An arginine, projecting from a strand next to a histidine, gave this site a distinctive positive charge among largely hydrophobic neighbors. The target was a FecR protein domain-containing protein from Pseudomonadota, and the binder was a 94-residue minibinder. All structures and binding outcomes here were computed, and none was measured in a laboratory.

Target sequence: MKRLFLPLCVGFGLTLSTAPFADDSVIGYIKTSTDETAIIEAGNKSKAGLGSAVHVGDIIKTDANGSAGLTLKDNTVLSIGPNTELKIEAYQFLPEQDRLELNASLLSGTLHYISGVIAKLKPEAVRLNTPTGVIAVRGTRFLVKIAE

Starting binder: QHEFEIKSASAVRKDGFVIVSLLLEINGNPIEIEEEIDEDEVPPGKDPKEIEVIKIPDPDDPDTYIIDIFLYFEGDEPEVHIIIEITLKEELNQ

Modelled complex:
């Protein structure tokens, strides 16, 4: 005689809450750009224009005639010159939870940096990666150029 | 093996800032850094007259160097001290 454990099938429909239309993954916006400026997001290239949303992992890229500026949610300003490839590696701006991070890579070209609230509260949370090293400048405004 | 050299350094007052310009060479690769120091962080209206740059290895991290920059101004003003930290990447040795 086999003893069967009857499984209690309680059909809880897990209702997947659809997120509201708000996109809280946006870390900043393009404020200026030339026509030759692109955003590369998950391998998909699109034109970067005024008001384009920026997310972690995005690459902002300019050609020889290009420039762009973006403002992050903490008021950090990042401006890139010609022949530039800038990637946002990590970003957190939740100061009430002590979650502050700005990690960017300047893969080529020129970056002009103006500090925002992250750097004011936690200067060590701001790191700039380059092909040759990681740069930490304690000032409020700096420019880095990867020479050819 | 990491080669890190400061090739040049200068400071000049320009456009409401004191601009500190560095040319670095890391394993043969040049990097230019400019720090823009706001007018309210330097002696007002005084020009930089001398710059001293010291490369200091971090005793706690052999891949990290501290660049201590001292700006000296006209008129017996206090010097301004700027720090830049550079951490070298191991991937540069490929």
């Amino acid at each position: 005689m086999k003893r069967l454990f009857l499984p209690l099938c309680v059909g809880f429909g897990l209702t997947l809450s659809t997120a509201p239309f708000a996109d809280d993954s946006v870390i900043g916006y393009i404020k200026t750009s030339t026509d030759e400026t692109a955003i590369i997001e998950a391998g998909n290239k699109s034109k970067a224009g005024l008001g384009s949303a920026v997310h972690v992992g995005d690459i902002i890229k300019t050609d020889a005639n290009g420039s762009a500026g973006l403002t992050l949610k903490d008021n950090t300003v990042l401006s890139i010159g010609p022949n530039t490839e800038l990637k946002i590696e990590a970003y957190q701006f939740l100061p009430e939870q002590d979650r502050l991070e700005l990690n960017a890579s300047l893969l080529s070209g020129t970056l002009h940096y103006i500090s925002g609230v992250i750097a004011k509260l936690k200067p060590e949370a701001v790191r700039l990666n380059t092909p040759t090293g990681v740069i930490a400048v304690r000032g409020t405004r700096f420019l880095v150029k990867i020479a050819e | 093996q990491h080669e890190f050299e400061i090739k040049s350094a200068s400071a000049v007052r320009k456009d409401g800032f004191v601009i500190v310009s560095l040319l670095l060479e890391i394993n043969g690769n040049p990097i230019e850094i400019e720090e823009e120091i706001d007018e309210d962080e330097v002696p007002p209206g005084k020009d930089p007259k001398e710059i001293e740059v010291i490369k200091i290895p971090d005793p706690d991290d052999p891949d990290t160097y501290i660049i201590d920059i001292f700006l000296y101004f006209e008129g017996d003003e206090p010097e301004v001290h700027i720090i830049i930290e550079i951490t070298l990447k191991e991937e540069l040795n490929q």

That arginine was R141, and the histidine H112. Residues numbered above 100 belong to the target, and the rest to the binder. In the starting model, binder strand 3 paired with the target backbone from R141 to A147, and strand 6 paired with V134 and A136. Binder E36 formed a salt bridge with R141 and a hydrogen bond to H112. Each candidate was made from the best design so far and compared with it.

The first candidate, E34R+I83Y+L88M+K89E, ranked about the same and was not kept. R34 added contact with target L143 and Y83 settled against R138, while M88 stayed peripheral. Loop residue 89 lost its hydrogen bond to the T130 backbone and shifted toward V134, so gains and losses may have canceled.

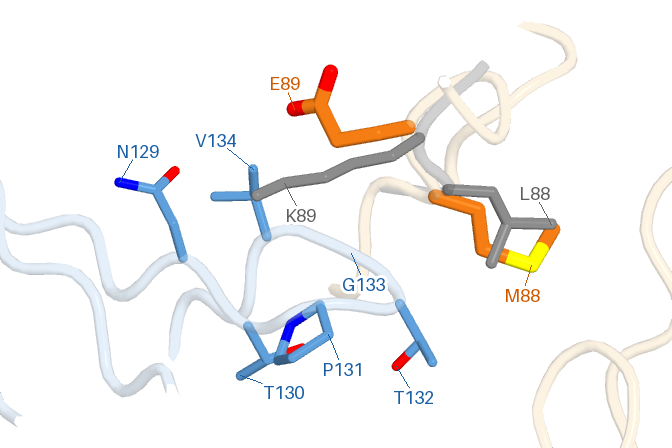
K89E and L88M beside target N129 to V134, with old side chains gray, new ones orange and target residues blue. Throughout, dashed lines are the polar contacts of just the one model drawn; only those that persist from model to model count as bonds in the text.

E41K+I83M was computed to be neutral, leaving the starting design in place. Loop residue 41 had only brushed target T140, and lysine made no lasting contact. M83, like the isoleucine before it, merely grazed R138. Neither position seemed to contribute much here.

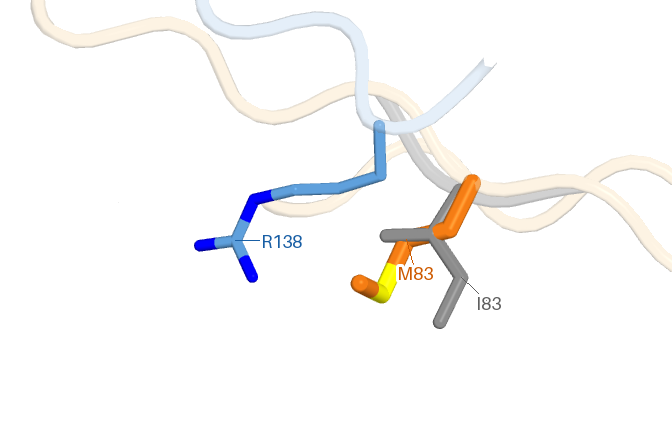
I83M beside target R138.

I26V+I86V+E90D ranked better and became the best design so far. On strand 2, V26 still lay against target T132 and gained a backbone hydrogen bond to it. V86 gave up contact with I135, but binder I31 now met I135 and T130, and N27 reached T132. D90 stayed clear of the target. The smaller side chains may have allowed closer seating, though neither was tested alone.

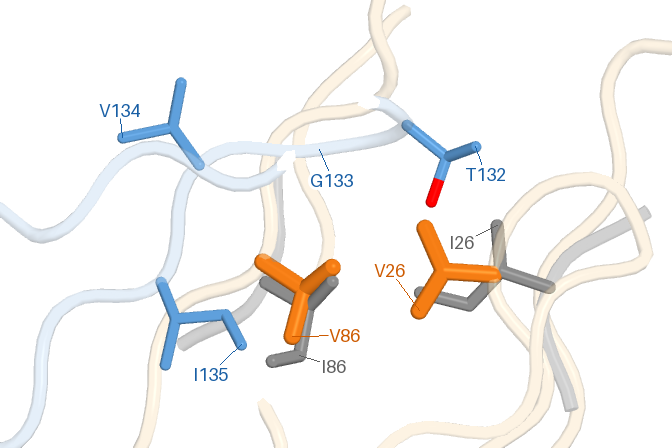
I26V and I86V beside target T132, G133, V134 and I135.

N27D+E32S+I33F was strongly disfavored by the calculation. D27 lost target T132, and S32 kept its backbone pairing with K145 but no longer lay against that residue. F33 exchanged I135 for V137, F142 and V144, while the recent gains at V26 and I31 disappeared. The bulky ring may have wedged the chains apart.

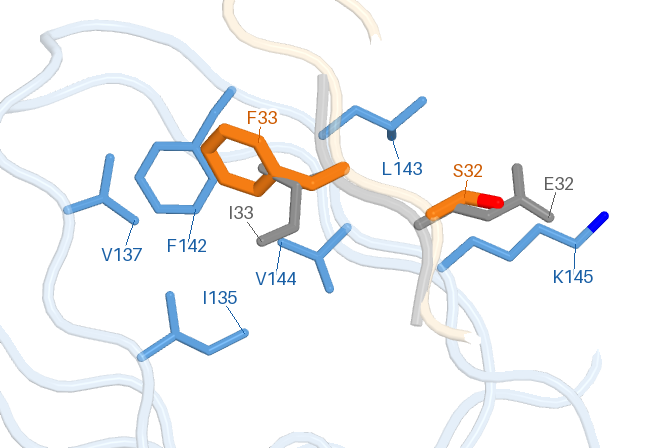
I33F and E32S beside target I135, V137 and F142 to K145.

The candidate V26E+E32Y+I33E+E85Q ranked far worse. No reliable bound arrangement emerged, so its contacts could not be read. V26 had rested against target T132 and I33 against I135, while residues 32 and 85 had paired with the target backbone. Burying charge at 26 or 33 was a plausible cost.

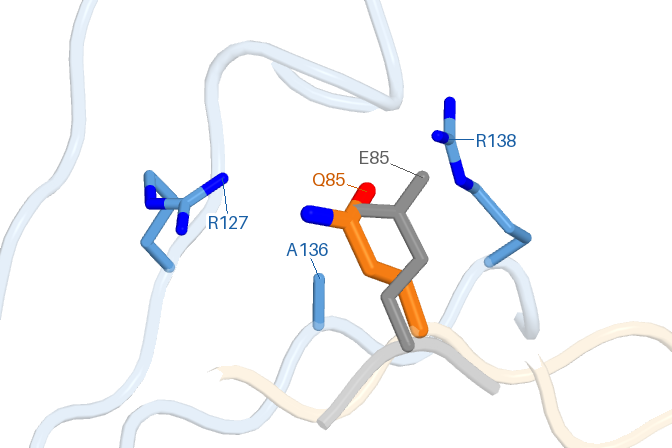
E85Q, laid onto the earlier design's pose, beside target R127, A136 and R138.

The calculation favored N29Q+E85I, and both replacements were carried forward. The longer Q29 on strand 3 kept contact with target T132, added a hydrogen bond to it and reached I146. I85 preserved the backbone pairing with A136. Isoleucine suits a β-strand and may have steadied it, so either replacement could have helped.

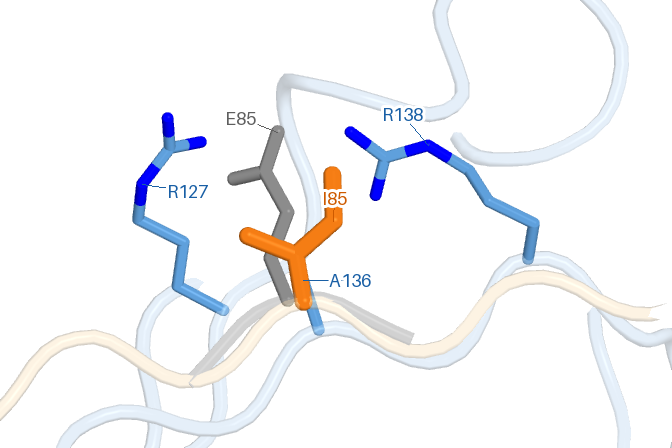
E85I beside target R127, A136 and R138.

I33D+E34L+I83V+T87I was computed to be highly unfavorable, and the model could not place the binder with confidence. Residues 34, 83 and 87 had paired with target L143, R138 and V134, respectively. Position 33 had again received an acid beside hydrophobic I135, which made it the leading suspect without clearing the others.

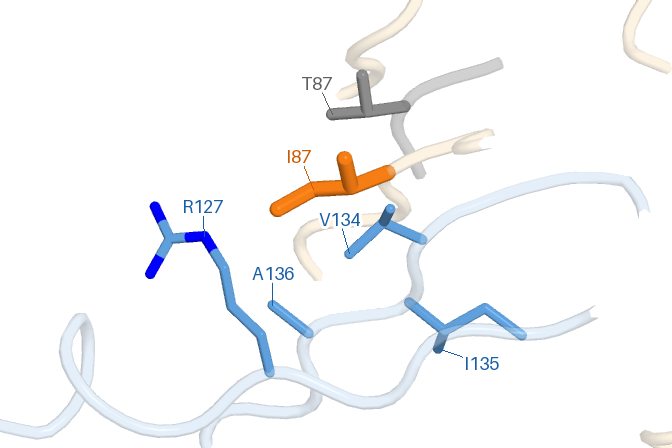
T87I, laid onto the earlier design's pose, beside target R127, V134, I135 and A136.

V26Y+E36Q also ranked far worse, with no dependable model of the complex. Glutamine removed the charge that E36 had offered target R141, and tyrosine put a large ring where valine had fitted against T132. Lost attraction and crowding were both reasonable explanations.

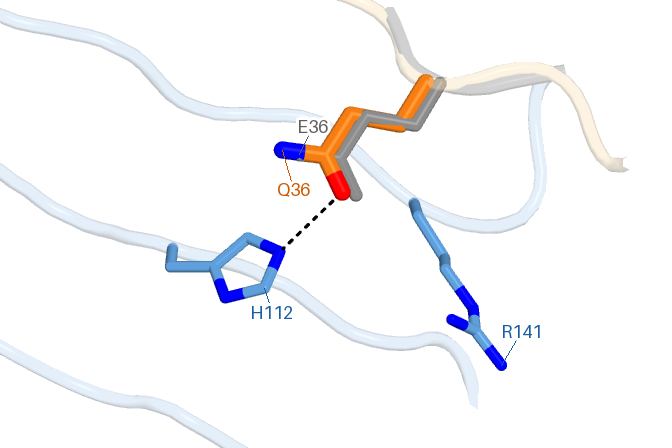
E36Q beside target H112 and R141.

E32L+L88F+K89L was disfavored by the calculation. L32 kept the backbone pairing with target K145 but lost the side-chain contact, and F88 remained marginal. L89 touched T132, G133 and V134 without lysine's hydrogen bonds to T130 and T132. The added hydrophobic surface apparently did not repay these losses.

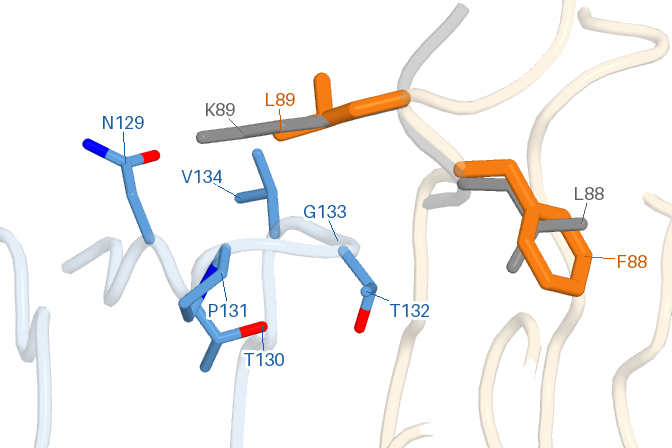
K89L and L88F beside target N129 to V134.

With I31M+E35S+L88Y, the design ranked far worse and its placement became uncertain. I31 had nestled among target T130, I135 and I146, E35 had hydrogen-bonded to the G139 backbone, and L88 had hardly reached the target. Flexible methionine may have filled the space at 31 less well than branched isoleucine.

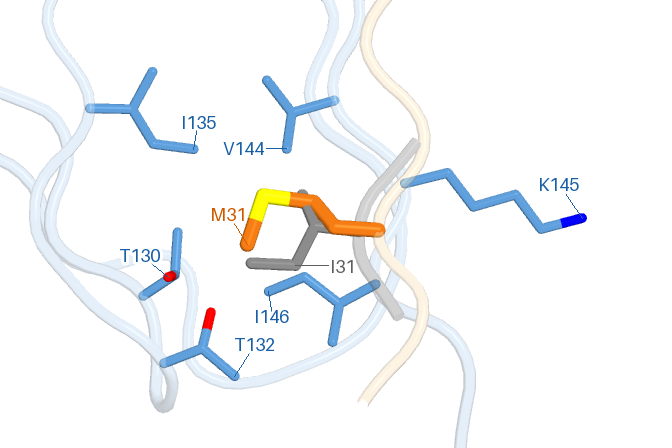
I31M beside target T130, T132, I135 and V144 to I146.

E35Q+K46E+K89Y left the ranking essentially unchanged and was set aside. Q35 lost the hydrogen bond to target G139, and loop residue 46 stayed out of contact. Y89 spread along P131 to V134, kept the backbone bond with T132 and bonded to N129 instead of T130, perhaps an even exchange.

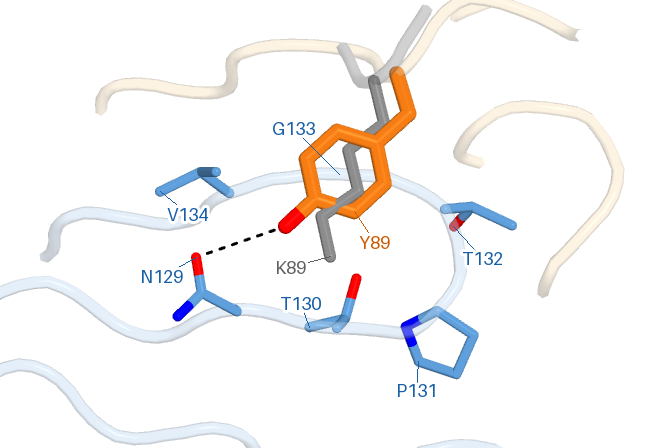
K89Y beside target N129 to V134.

E35Q+L92D was likewise computed to be neutral and was not retained. Q35 traded the G139 hydrogen bond for contact with target V137, while loop residue 92 made no lasting contact in either form. The bond to G139 therefore appeared dispensable.

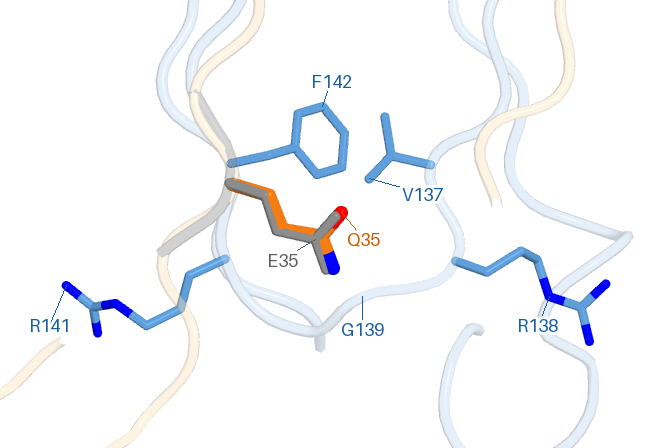
E35Q beside target V137, R138, G139, R141 and F142.

The calculation was indifferent to F17Q+E35Y, so the best design so far stood. Q17 largely withdrew from target R141, where phenylalanine had rested. Y35 lay against V137 and G139 and hydrogen-bonded to the R138 backbone. Binder D38 gained a salt bridge with R141 and E36 drew against it, possibly compensating for the missing ring.

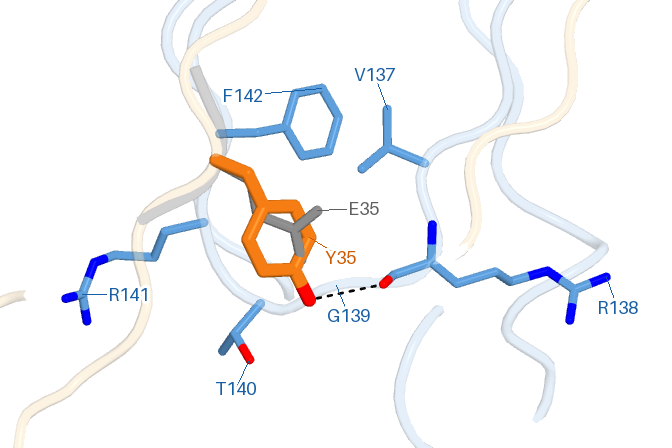
E35Y beside target V137 to F142.

I33V+E34V+E35N+E74G was computed to be favorable and became the best design so far. V33 shifted from target I135 to V144, and V34 added side-chain contact with L143 to its backbone pairing. N35 lost the G139 bond, and loop residue 74 remained out of contact. Binder E36 gained packing against R141, while E32 lost its packing against K145. Valines favor strands and suited these hydrophobic neighbors, although their share of the gain was not isolated.

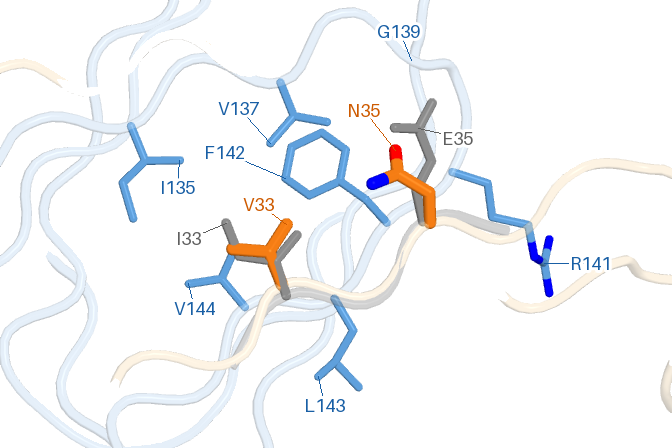
E35N and I33V beside target I135, V137, G139 and R141 to V144.

S8G+D38P ranked about level and was not adopted. Neither position, on strands 1 and 3, held a lasting target contact before or after. Binder V33 picked up contact with target I135, without a discernible benefit.

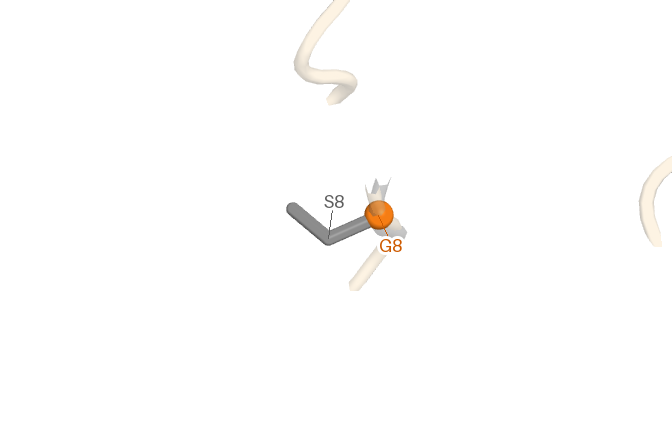
S8G, with no target residue close enough to be drawn.

P30N+I83W ranked worse. N30 preserved proline's backbone bond with target A147. W83 kept the pairing with R138 and extended its contacts to P123, A136 and V137. The contacts did not explain the decline, though losing proline's rigidity or accommodating tryptophan might have carried a cost.

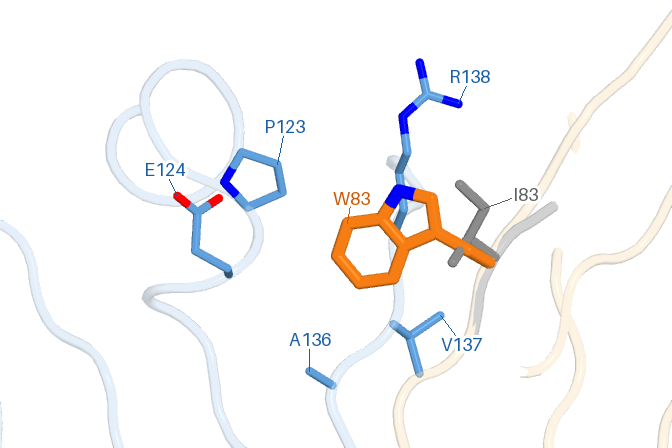
I83W beside target P123, E124 and A136 to R138.

F17N+V26T+L88I+K89M was computed to be unfavorable. T26 added a hydrogen bond to target T132, and I88 stayed peripheral. However, N17 left R141, M89 lost the bond to the T130 backbone, and binder E36 lost its bond to H112. Loosening both ends of the interface probably outweighed the gain.

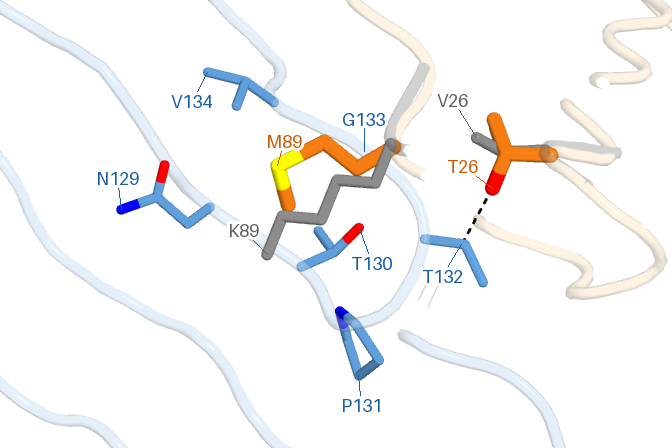
K89M and V26T beside target N129 to V134.

The calculation disfavored V33L+N35H. H35 gained contact with target G139, and binder E32 regained its packing against K145. L33 only skimmed the hydrophobic surface where valine had sat against V144, suggesting that shape mattered at 33 as well as hydrophobicity.

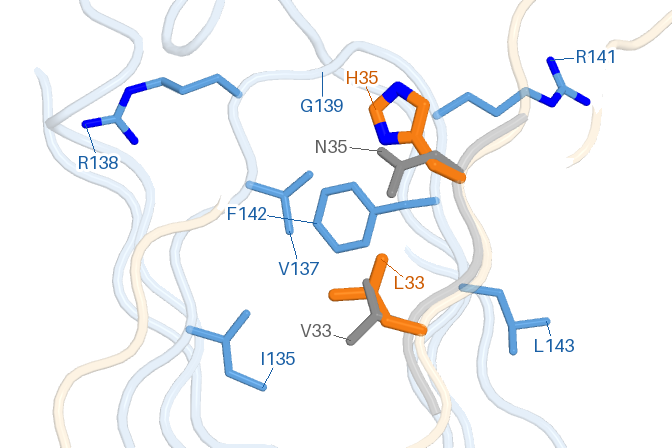
N35H and V33L beside target I135, V137 to G139 and R141 to L143.

The best design overall combined I26V+N29Q+I33V+E34V+E35N+E74G+E85I+I86V+E90D. It ranked far better than the start, and its interface was predicted with confidence.

Final binder: QHEFEIKSASAVRKDGFVIVSLLLEVNGQPIEVVNEIDEDEVPPGKDPKEIEVIKIPDPDDPDTYIIDIFLYFGGDEPEVHIIIIVTLKDELNQ

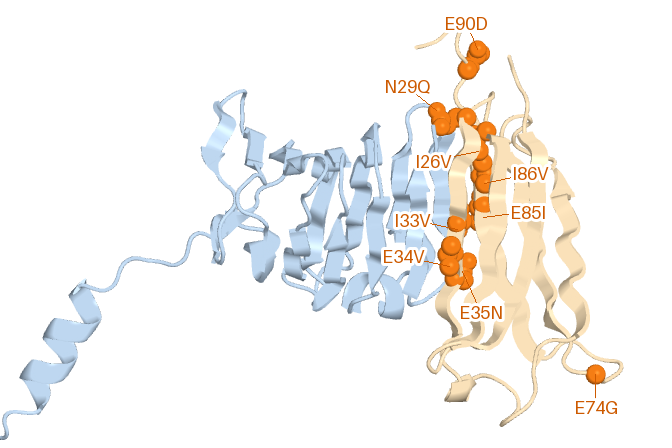
The final complex, with the target pale blue, the binder pale orange and side chains that differ from the start as orange spheres.

For this target, the predictions favored a binder that paired along both stretches of exposed backbone, through binder residues 30, 32, 34 and 36 on one side and 83, 85 and 87 on the other. Compact, β-branched hydrophobic side chains suited the core: I31 against target T130 and I135, V33 against V144, V34 against L143 and I84 against V137. Near T132, the calculation preferred a small valine at 26 and the longer amide of Q29. At the ends, it favored keeping E36 for R141 and H112, and a hydrogen-bonding side chain such as lysine or tyrosine at 89. Position 35 tolerated several polar residues.

The predictions argued against acids, phenylalanine or leucine at 33, charge or bulk at 26, removing the charge at 36, and purely hydrophobic residues at 89. Each warning came from replacements made together, so none was established alone. Larger side chains often touched more of the target without improving predicted binding.